# Mutations in a minibinder against a Gilliamella apis DUF4123 protein

The target was a DUF4123 domain-containing protein from Gilliamella apis, or possibly one domain of it. Its site spanned helices, strands and loops, and offered exposed backbone, hydrophobic side chains and charges of both signs. Structures and outcomes alike were computed, so every effect on binding is a prediction drawn from a modelled interface, not a measurement.

Target sequence: MMEKQRLPKLPISESKNEKNTSLKLYAIIDCAHFDKDFYQSLIQNPMLTAESLFMRTLDEESAEAGPLLIKLNPEQDQDLIEKLQDIEQKKPAIVWLWSDKSFLKLADNILKPLLYGELEDGQKILIRYYDPRCIKGILEVLKENEGSAKKLAHIKAWAFKYNDEYSYLV

Starting binder sequence: MRLLTEEEEREFREFLRKLSPRIREKFLRYLRNFLIQGKISYEKLLQTLEEFEEDLKDDAEDEDNRHQAEIFDDFIRRLRNR

Predicted starting complex, target first:
Amino acid sequence: MMEKQRLPKLPISESKNEKNTSLKLYAIIDCAHFDKDFYQSLIQNPMLTAESLFMRTLDEESAEAGPLLIKLNPEQDQDLIEKLQDIEQKKPAIVWLWSDKSFLKLADNILKPLLYGELEDGQKILIRYYDPRCIKGILEVLKENEGSAKKLAHIKAWAFKYNDEYSYLV
Amino acid sequence: MRLLTEEEEREFREFLRKLSPRIREKFLRYLRNFLIQGKISYEKLLQTLEEFEEDLKDDAEDEDNRHQAEIFDDFIRRLRNR
Repeated sequence: MMEKQRLPKLPISESKNEKNTSLKLYAIIDCAHFDKDFYQSLIQNPMLTAESLFMRTLDEESAEAGPLLIKLNPEQDQDLIEKLQDIEQKKPAIVWLWSDKSFLKLADNILKPLLYGELEDGQKILIRYYDPRCIKGILEVLKENEGSAKKLAHIKAWAFKYNDEYSYLV
Repeated sequence: MRLLTEEEEREFREFLRKLSPRIREKFLRYLRNFLIQGKISYEKLLQTLEEFEEDLKDDAEDEDNRHQAEIFDDFIRRLRNR
């Protein structure tokens, strides 16, 4: 049986005095892999900051089956983190990320705007950066666009498991 | 788990009146995501206030956001001291 891998720790970065900020741990759960009870248990937990990234977007009616952003405190939420790590061993449903931005700025100003791209004919498409099966290639493409790259710069690291391989992208 | 007392509800309404209309509307829209049967627990309200204050401080170079964050901080302190 494979040992459960802990999330890689970011190097304790010495803040260089532009902001007194520390990196915050977030996870995105692809709720399409679960039933509505799983989504509702997270949303209704009074001790957990969580919101579907589909809320107030083109896909709002699918919020319960969409990417759910949650904020995690590594010191207080270890049980939930371990549960999510168990899930990612079995389902391509978890993406971890670190940012110095608040939950609201990360959700509304960075992640939700990155959900949508546009084809040459004007057709909107959903950019599934929250899917461990395709996130690596998606991030490479998004970095080629100046607007998307500027948003991505606020996410200092990503982690996800796919094909029995744990990836950590900075 | 616990609901707000009548006094805490009065202070919450006073807090809302102190906010700029833009920040008040943004905060209430965010708060609405966490209502259960039209109500919010004391613990969830505190968490929501702290998260929104953190959001305002993320843009602290804006003097208006700093002022609004102080209004949040004052109310959070009053709730915790009861």

The 82-residue binder met the site through its second and third helices. It served as the first lead, and each trial mutated the current lead and was ranked against it.

Trial 1. F34R/D59K replaced binder Phe34, in helix 2, which grazed target Ala50, and binder Asp59, in a loop, which grazed target Lys105. The variant ranked lower and could not be confidently placed on the target. Arg34 may have brought charge into a spot suited to a ring, or Lys59 may have repelled Lys105.

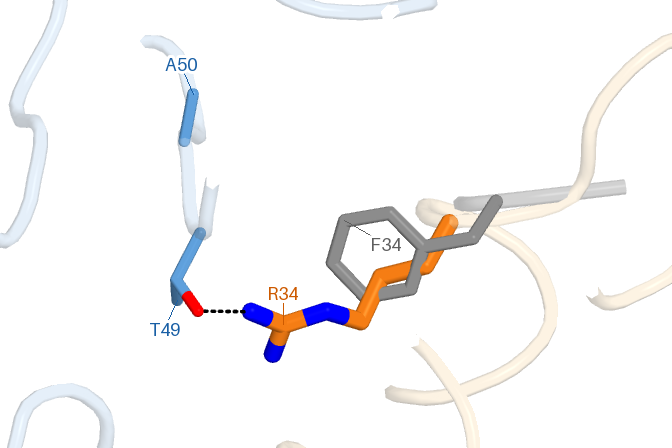
F34R near target Thr49 and Ala50, with the old side chain gray, the new one orange and target residues blue. Dashes in these pictures mark polar contacts in a single prediction; the description keeps to bonds found in a majority of the models.

Trial 2. K44M changed binder Lys44 in helix 3, which hydrogen-bonded to the backbone of target Asn45 and Leu48 and packed against Pro46. This mutant ranked lower, with no reliable binding pose. A methionine side chain cannot donate those hydrogen bonds, which the starting interface may have depended on.

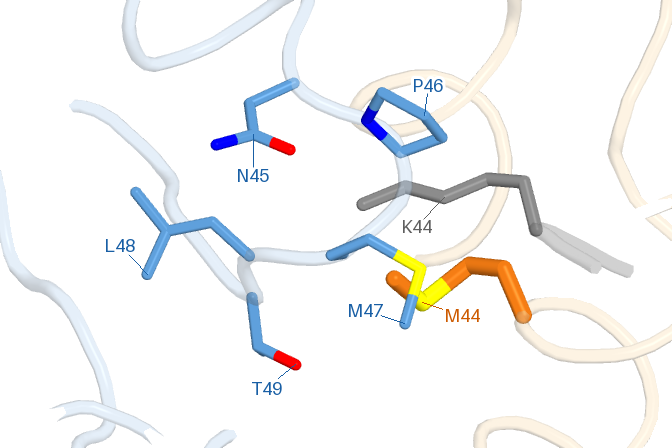
K44M beside the target stretch from Asn45 to Thr49.

Trial 3. R29A/D55Y altered binder Arg29 in helix 2, which lay against target Arg56, and binder Asp55 in helix 3, which hydrogen-bonded to target Ser102, touched Leu104 and formed a salt bridge with Lys105. The pair ranked higher and became the current lead. Ala29 only brushed Arg56, Tyr55 packed on Leu104 and Lys105, and binder Lys26 gained a salt bridge to target Asp108. Relief of repulsion between the arginines, better hydrophobic cover from the ring, or both could explain the gain.

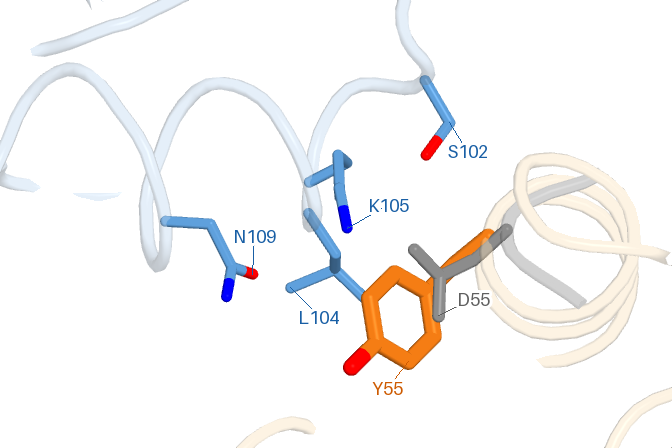
D55Y with target Ser102, Leu104, Lys105 and Asn109.

Trial 4. Q47R lengthened binder Gln47 in helix 3, which touched target Leu48 and hydrogen-bonded to Thr49. The mutant ranked higher and was carried forward. Arg47 kept the Thr49 bond, added one to the backbone of target Met47, and packed along Met47, Leu48 and Thr49. Its longer reach and additional donor groups probably suited this exposed backbone.

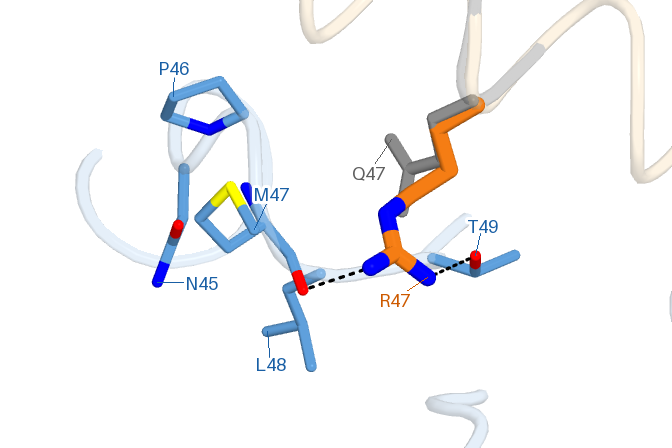
Q47R alongside target Asn45 through Thr49.

Trial 5. E51N removed the charge of binder Glu51 in helix 3, which hydrogen-bonded to target Thr49 and formed a salt bridge with Lys71. The design ranked far lower. Asn51 held Thr49 but lost Lys71, while binder Lys44 and Arg47 each lost a hydrogen bond. Losing the charge pair and loosening the neighbors together probably accounted for the drop.

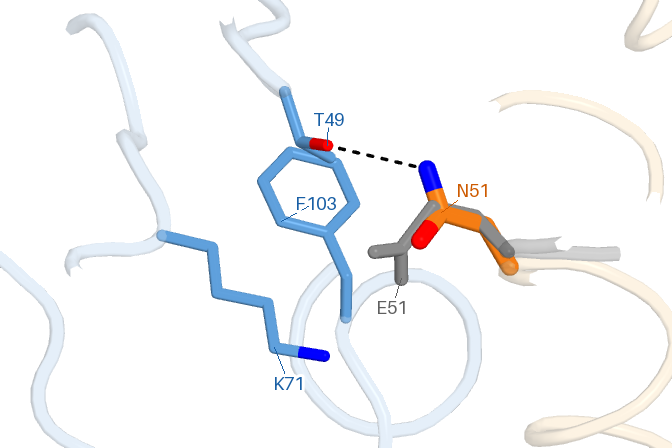
E51N with target Thr49, Lys71 and Phe103.

Trial 6. R82N changed the binder's C-terminal arginine, which had no persistent contact with the target. The ranking was essentially unchanged, and the mutation was not kept. Asn82 also made no steady contact, consistent with a position outside the interface.

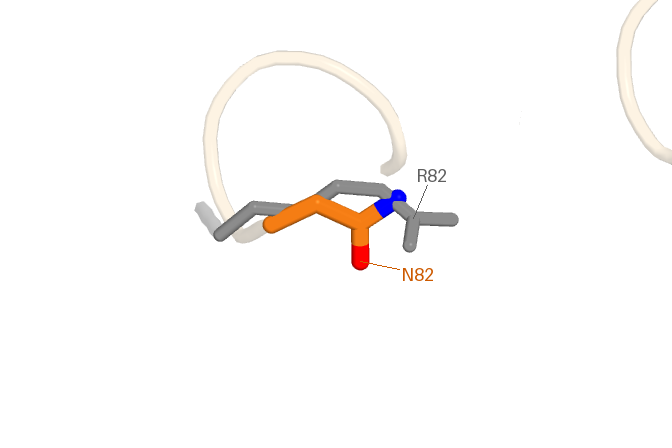
R82N, with no target residue near enough to draw.

Trial 7. K26Y/F34Y placed two tyrosines in binder helix 2, where Lys26 had paired with target Asp108 and Phe34 had lightly touched target Ile43 and Ala50. This variant ranked higher and took over as the current lead. Tyr26 packed against Asp108 and hydrogen-bonded to it, while Tyr34 packed on Ile43 and bonded to the Ala50 backbone. Binder Arg32 also gained a salt bridge to target Glu60. Combining a ring with a hydroxyl plausibly helped at either position, though their contributions were not separated.

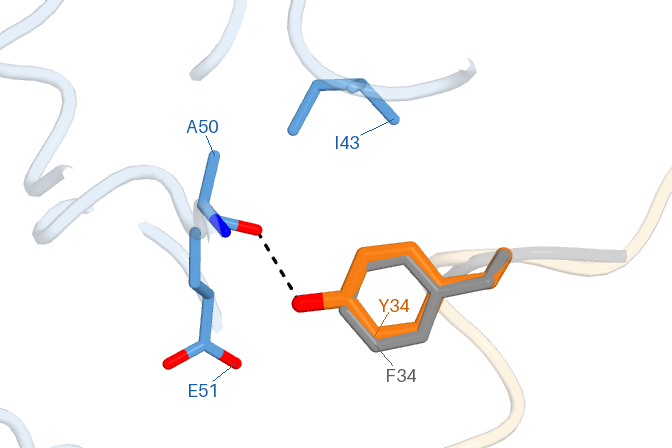
F34Y with target Ile43, Ala50 and Glu51.

Trial 8. I36V shortened binder Ile36, a loop residue resting on target Gln44. It ranked about level with the current lead, which was retained. Val36 scarcely reached Gln44, and the bridge from binder Arg32 to target Glu60 disappeared, suggesting that neither contact contributed much.

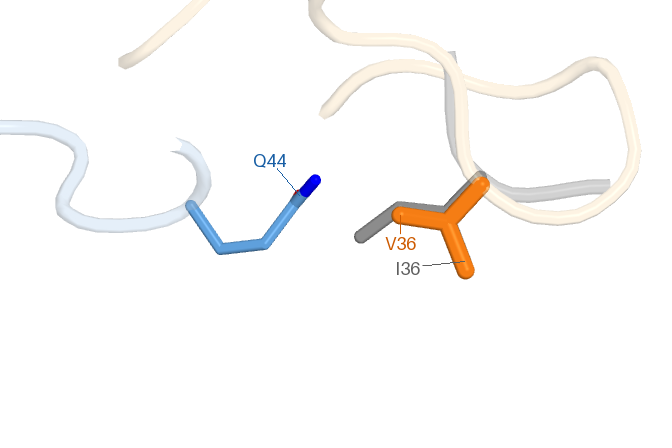
I36V next to target Gln44.

Trial 9. K44M was tried again, with binder Lys44 now bonded to the backbone of target Ile43, Asn45 and Leu48 and packed on Pro46. The ranking hardly moved, and lysine stayed. Met44 packed on target Gln44 and Pro46, and binder Glu43 also reached Pro46. The mutations adopted since trial 2 may have anchored the binder enough for packing to substitute for the hydrogen bonds.

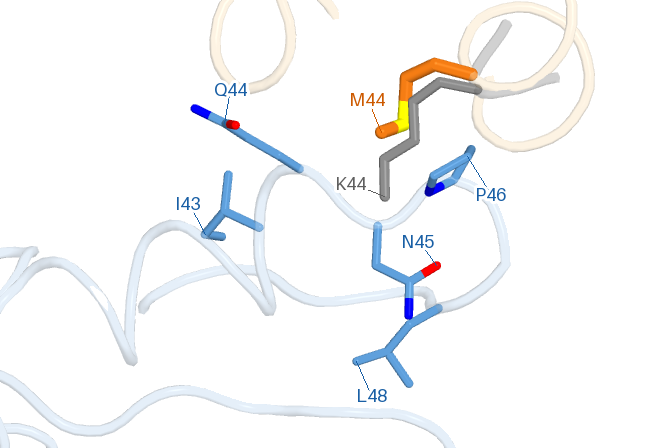
K44M with target Ile43, Gln44, Asn45, Pro46 and Leu48.

Trial 10. N33Q/E51N changed binder Asn33 in helix 2, which bonded to target Glu51 and touched Met55, and the binder's own Glu51, which held target Thr49 and Lys71. The pair ranked about the same and was not adopted. Gln33 preserved the asparagine's contacts, while Asn51 again lost Lys71. Unlike in trial 5, binder Lys44 and Arg47 kept their bonds. Gln33 or the added tyrosines may have cushioned the loss.

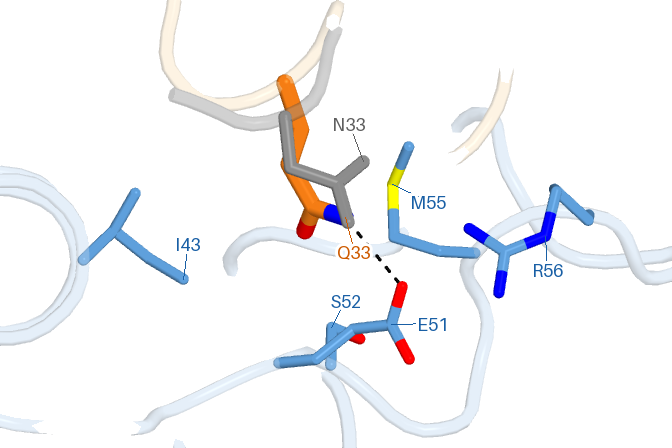
N33Q with target Ile43, Glu51, Ser52, Met55 and Arg56.

Trial 11. I23V trimmed binder Ile23, a helix 2 residue without steady target contact. No appreciable change in rank followed, and the current lead stood. Val23 likewise stayed off the interface, and the smaller side chain was apparently tolerated.

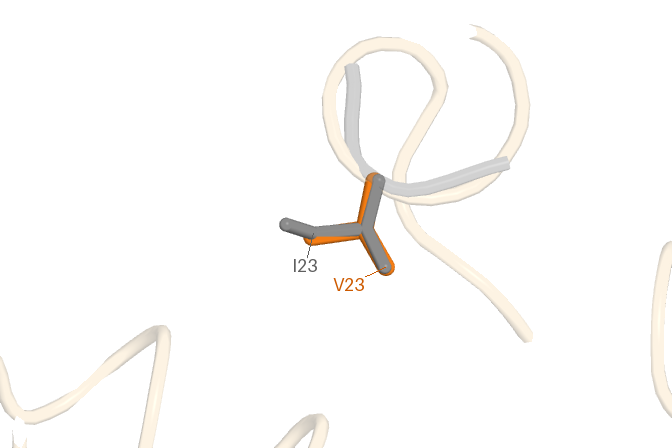
I23V, with no target residue within drawing distance.

Trial 12. E51N/E63P mutated binder Glu51, the partner of target Thr49 and Lys71, and binder Glu63 in helix 4, which had no lasting target contact. The combination ranked lower. Asn51 retained only Thr49, Pro63 gained no contact, and binder Asp58 came away from target Lys101. The missing salt bridge may have been responsible, although proline could also have disturbed the helix.

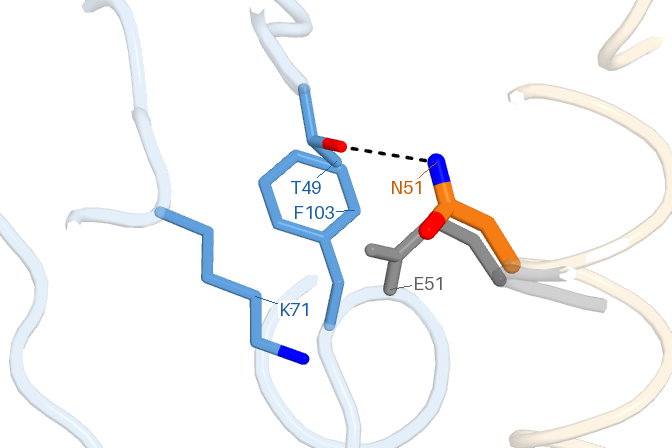
E51N near target Thr49, Lys71 and Phe103.

Trial 13. R47V/D59Q replaced binder Arg47, by now bonded to target Thr49 and the backbone of Pro46 and Met47, and binder Asp59, at the edge of target Lys105. The result ranked below the current lead. Val47 made only glancing contact with Pro46 and Thr49, and Gln59 still just brushed Lys105. Loss of the arginine's bonds and packing was the likelier cause, though it was not isolated.

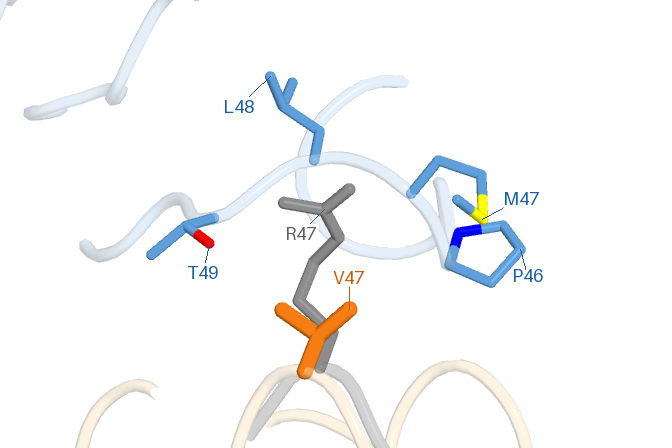
R47V with target Pro46, Met47, Leu48 and Thr49.

Trial 14. K44M/F52V changed binder Lys44, with its bonds to the target backbone, and binder Phe52 in helix 3, which packed on target Leu104. The variant held roughly the same rank and was set aside. Met44 again lay on target Gln44 and Pro46, and Val52 still reached Leu104, so a smaller hydrophobic residue seemed sufficient there.

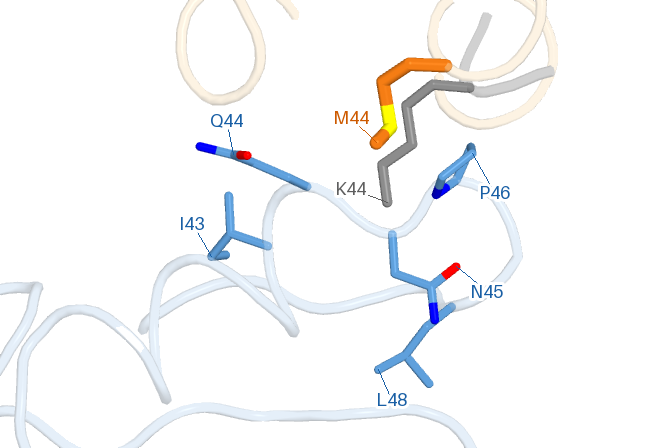
K44M beside target Ile43 through Pro46 and Leu48.

Trial 15. E25K/E51N reversed the charge of binder Glu25, a helix 2 residue with no stable target contact, and neutralized binder Glu51 opposite target Thr49 and Lys71. A lower ranking resulted. Lys25 found no partner, Asn51 lost Lys71, and binder Arg32 parted from target Glu60. Asn51 was a plausible cause, but the added positive charge may also have mattered.

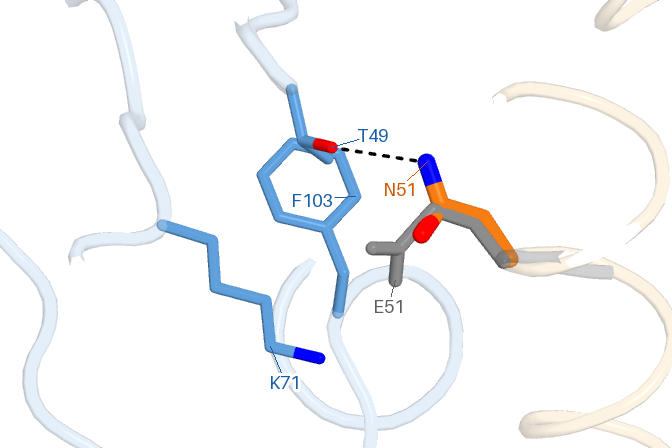
E51N facing target Thr49, Lys71 and Phe103.

Trial 16. Y26R/D59N replaced binder Tyr26, which packed on and bonded to target Asp108, and binder Asp59, in slight contact with target Lys105. The design ranked far lower. Arg26 formed a salt bridge with Asp108 and Asn59 packed on Lys105, but binder Arg32, Asn33 and Arg47 each lost a contact. Losing the ring or the acid near Lys105 may have hurt, although the contacts did not clearly explain so large a fall.

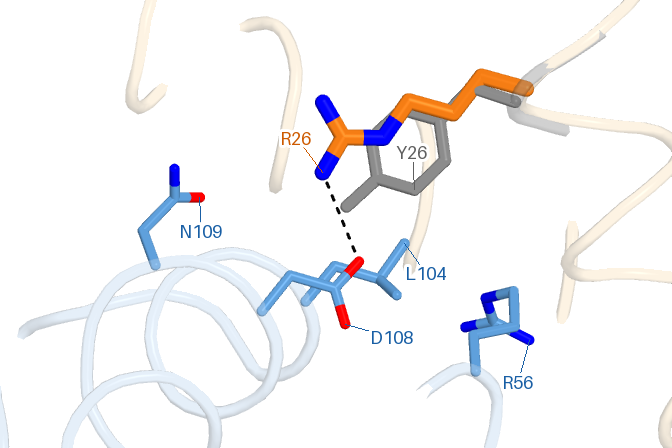
Y26R with target Arg56, Leu104, Asp108 and Asn109.

Trial 17. E51D/R80K shortened binder Glu51, which engaged target Thr49 and Lys71, and swapped binder Arg80, a helix 4 residue without regular target contact. The pair ranked on a par with the current lead and was not retained. Asp51 kept Thr49 but no longer bridged to Lys71, and Lys80 made no steady contact. Negative charge nearby may have sufficed without a direct salt bridge.

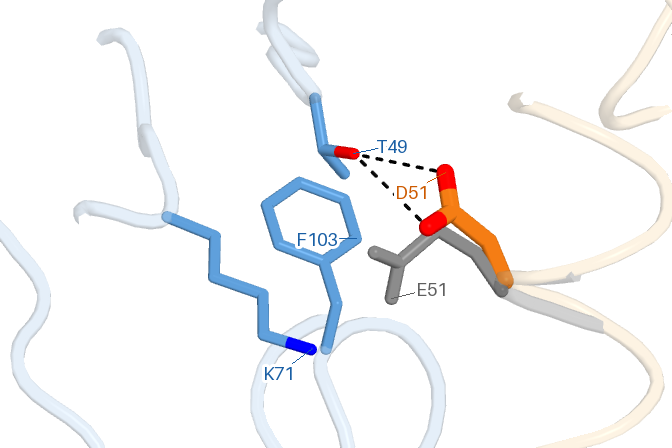
E51D with target Thr49, Lys71 and Phe103.

Trial 18. E51K/F52M changed adjacent binder residues, Glu51 at target Thr49 and Lys71, and Phe52 at target Leu104. The variant ranked far lower, and its position on the target was uncertain. Repulsion between Lys51 and target Lys71 was the likeliest reason, since position 52 had tolerated valine, but Met52 was not tested alone.

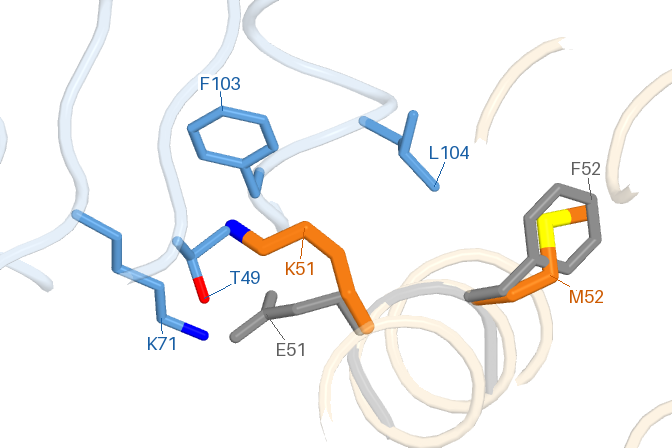
E51K/F52M laid onto the earlier design's pose, with target Thr49, Lys71, Phe103 and Leu104.

The best design came from trial 7 and carried K26Y/R29A/F34Y/Q47R/D55Y. It ranked far higher than the start, with a confidently predicted interface.

Final binder sequence: MRLLTEEEEREFREFLRKLSPRIREYFLAYLRNYLIQGKISYEKLLRTLEEFEEYLKDDAEDEDNRHQAEIFDDFIRRLRNR

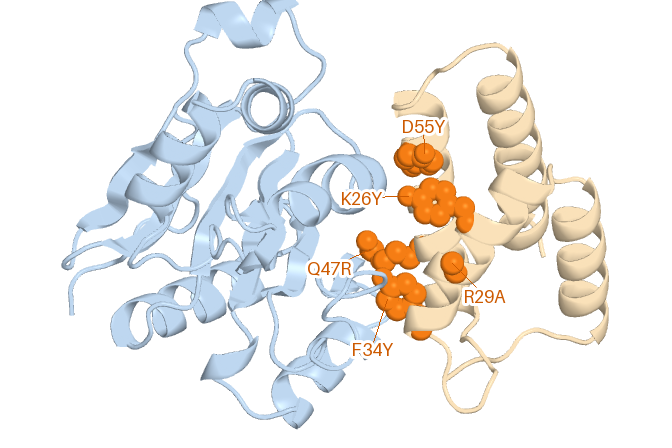
The final complex, with the target pale blue, the binder pale orange and side chains that differ from the start as orange spheres.

Overall, the predictions favored a long hydrogen-bond donor, arginine, at binder position 47 along target Pro46 to Thr49. They also favored tyrosines at binder position 26 against target Asp108, 34 against Ile43 and Ala50, and 55 against Leu104 and Lys105, with a small residue at 29 near Arg56, although these four changes arrived in pairs. An acid was the safest choice at binder position 51, facing target Lys71. Binder Glu54, paired with target Lys24 and Lys71, and Asp58, bonded to target Ser102, supported the interface but were never varied. The improved binder tolerated an amide of either length at 33, a smaller hydrophobic residue at 52, and methionine in place of lysine at 44.

The predictions argued against lysine and usually asparagine at binder position 51 and, from paired mutations only, against valine at 47 and arginine at 26 or 34. Every variant lacking binder Asp59 also ranked lower, so keeping that acid near target Lys105 appeared prudent.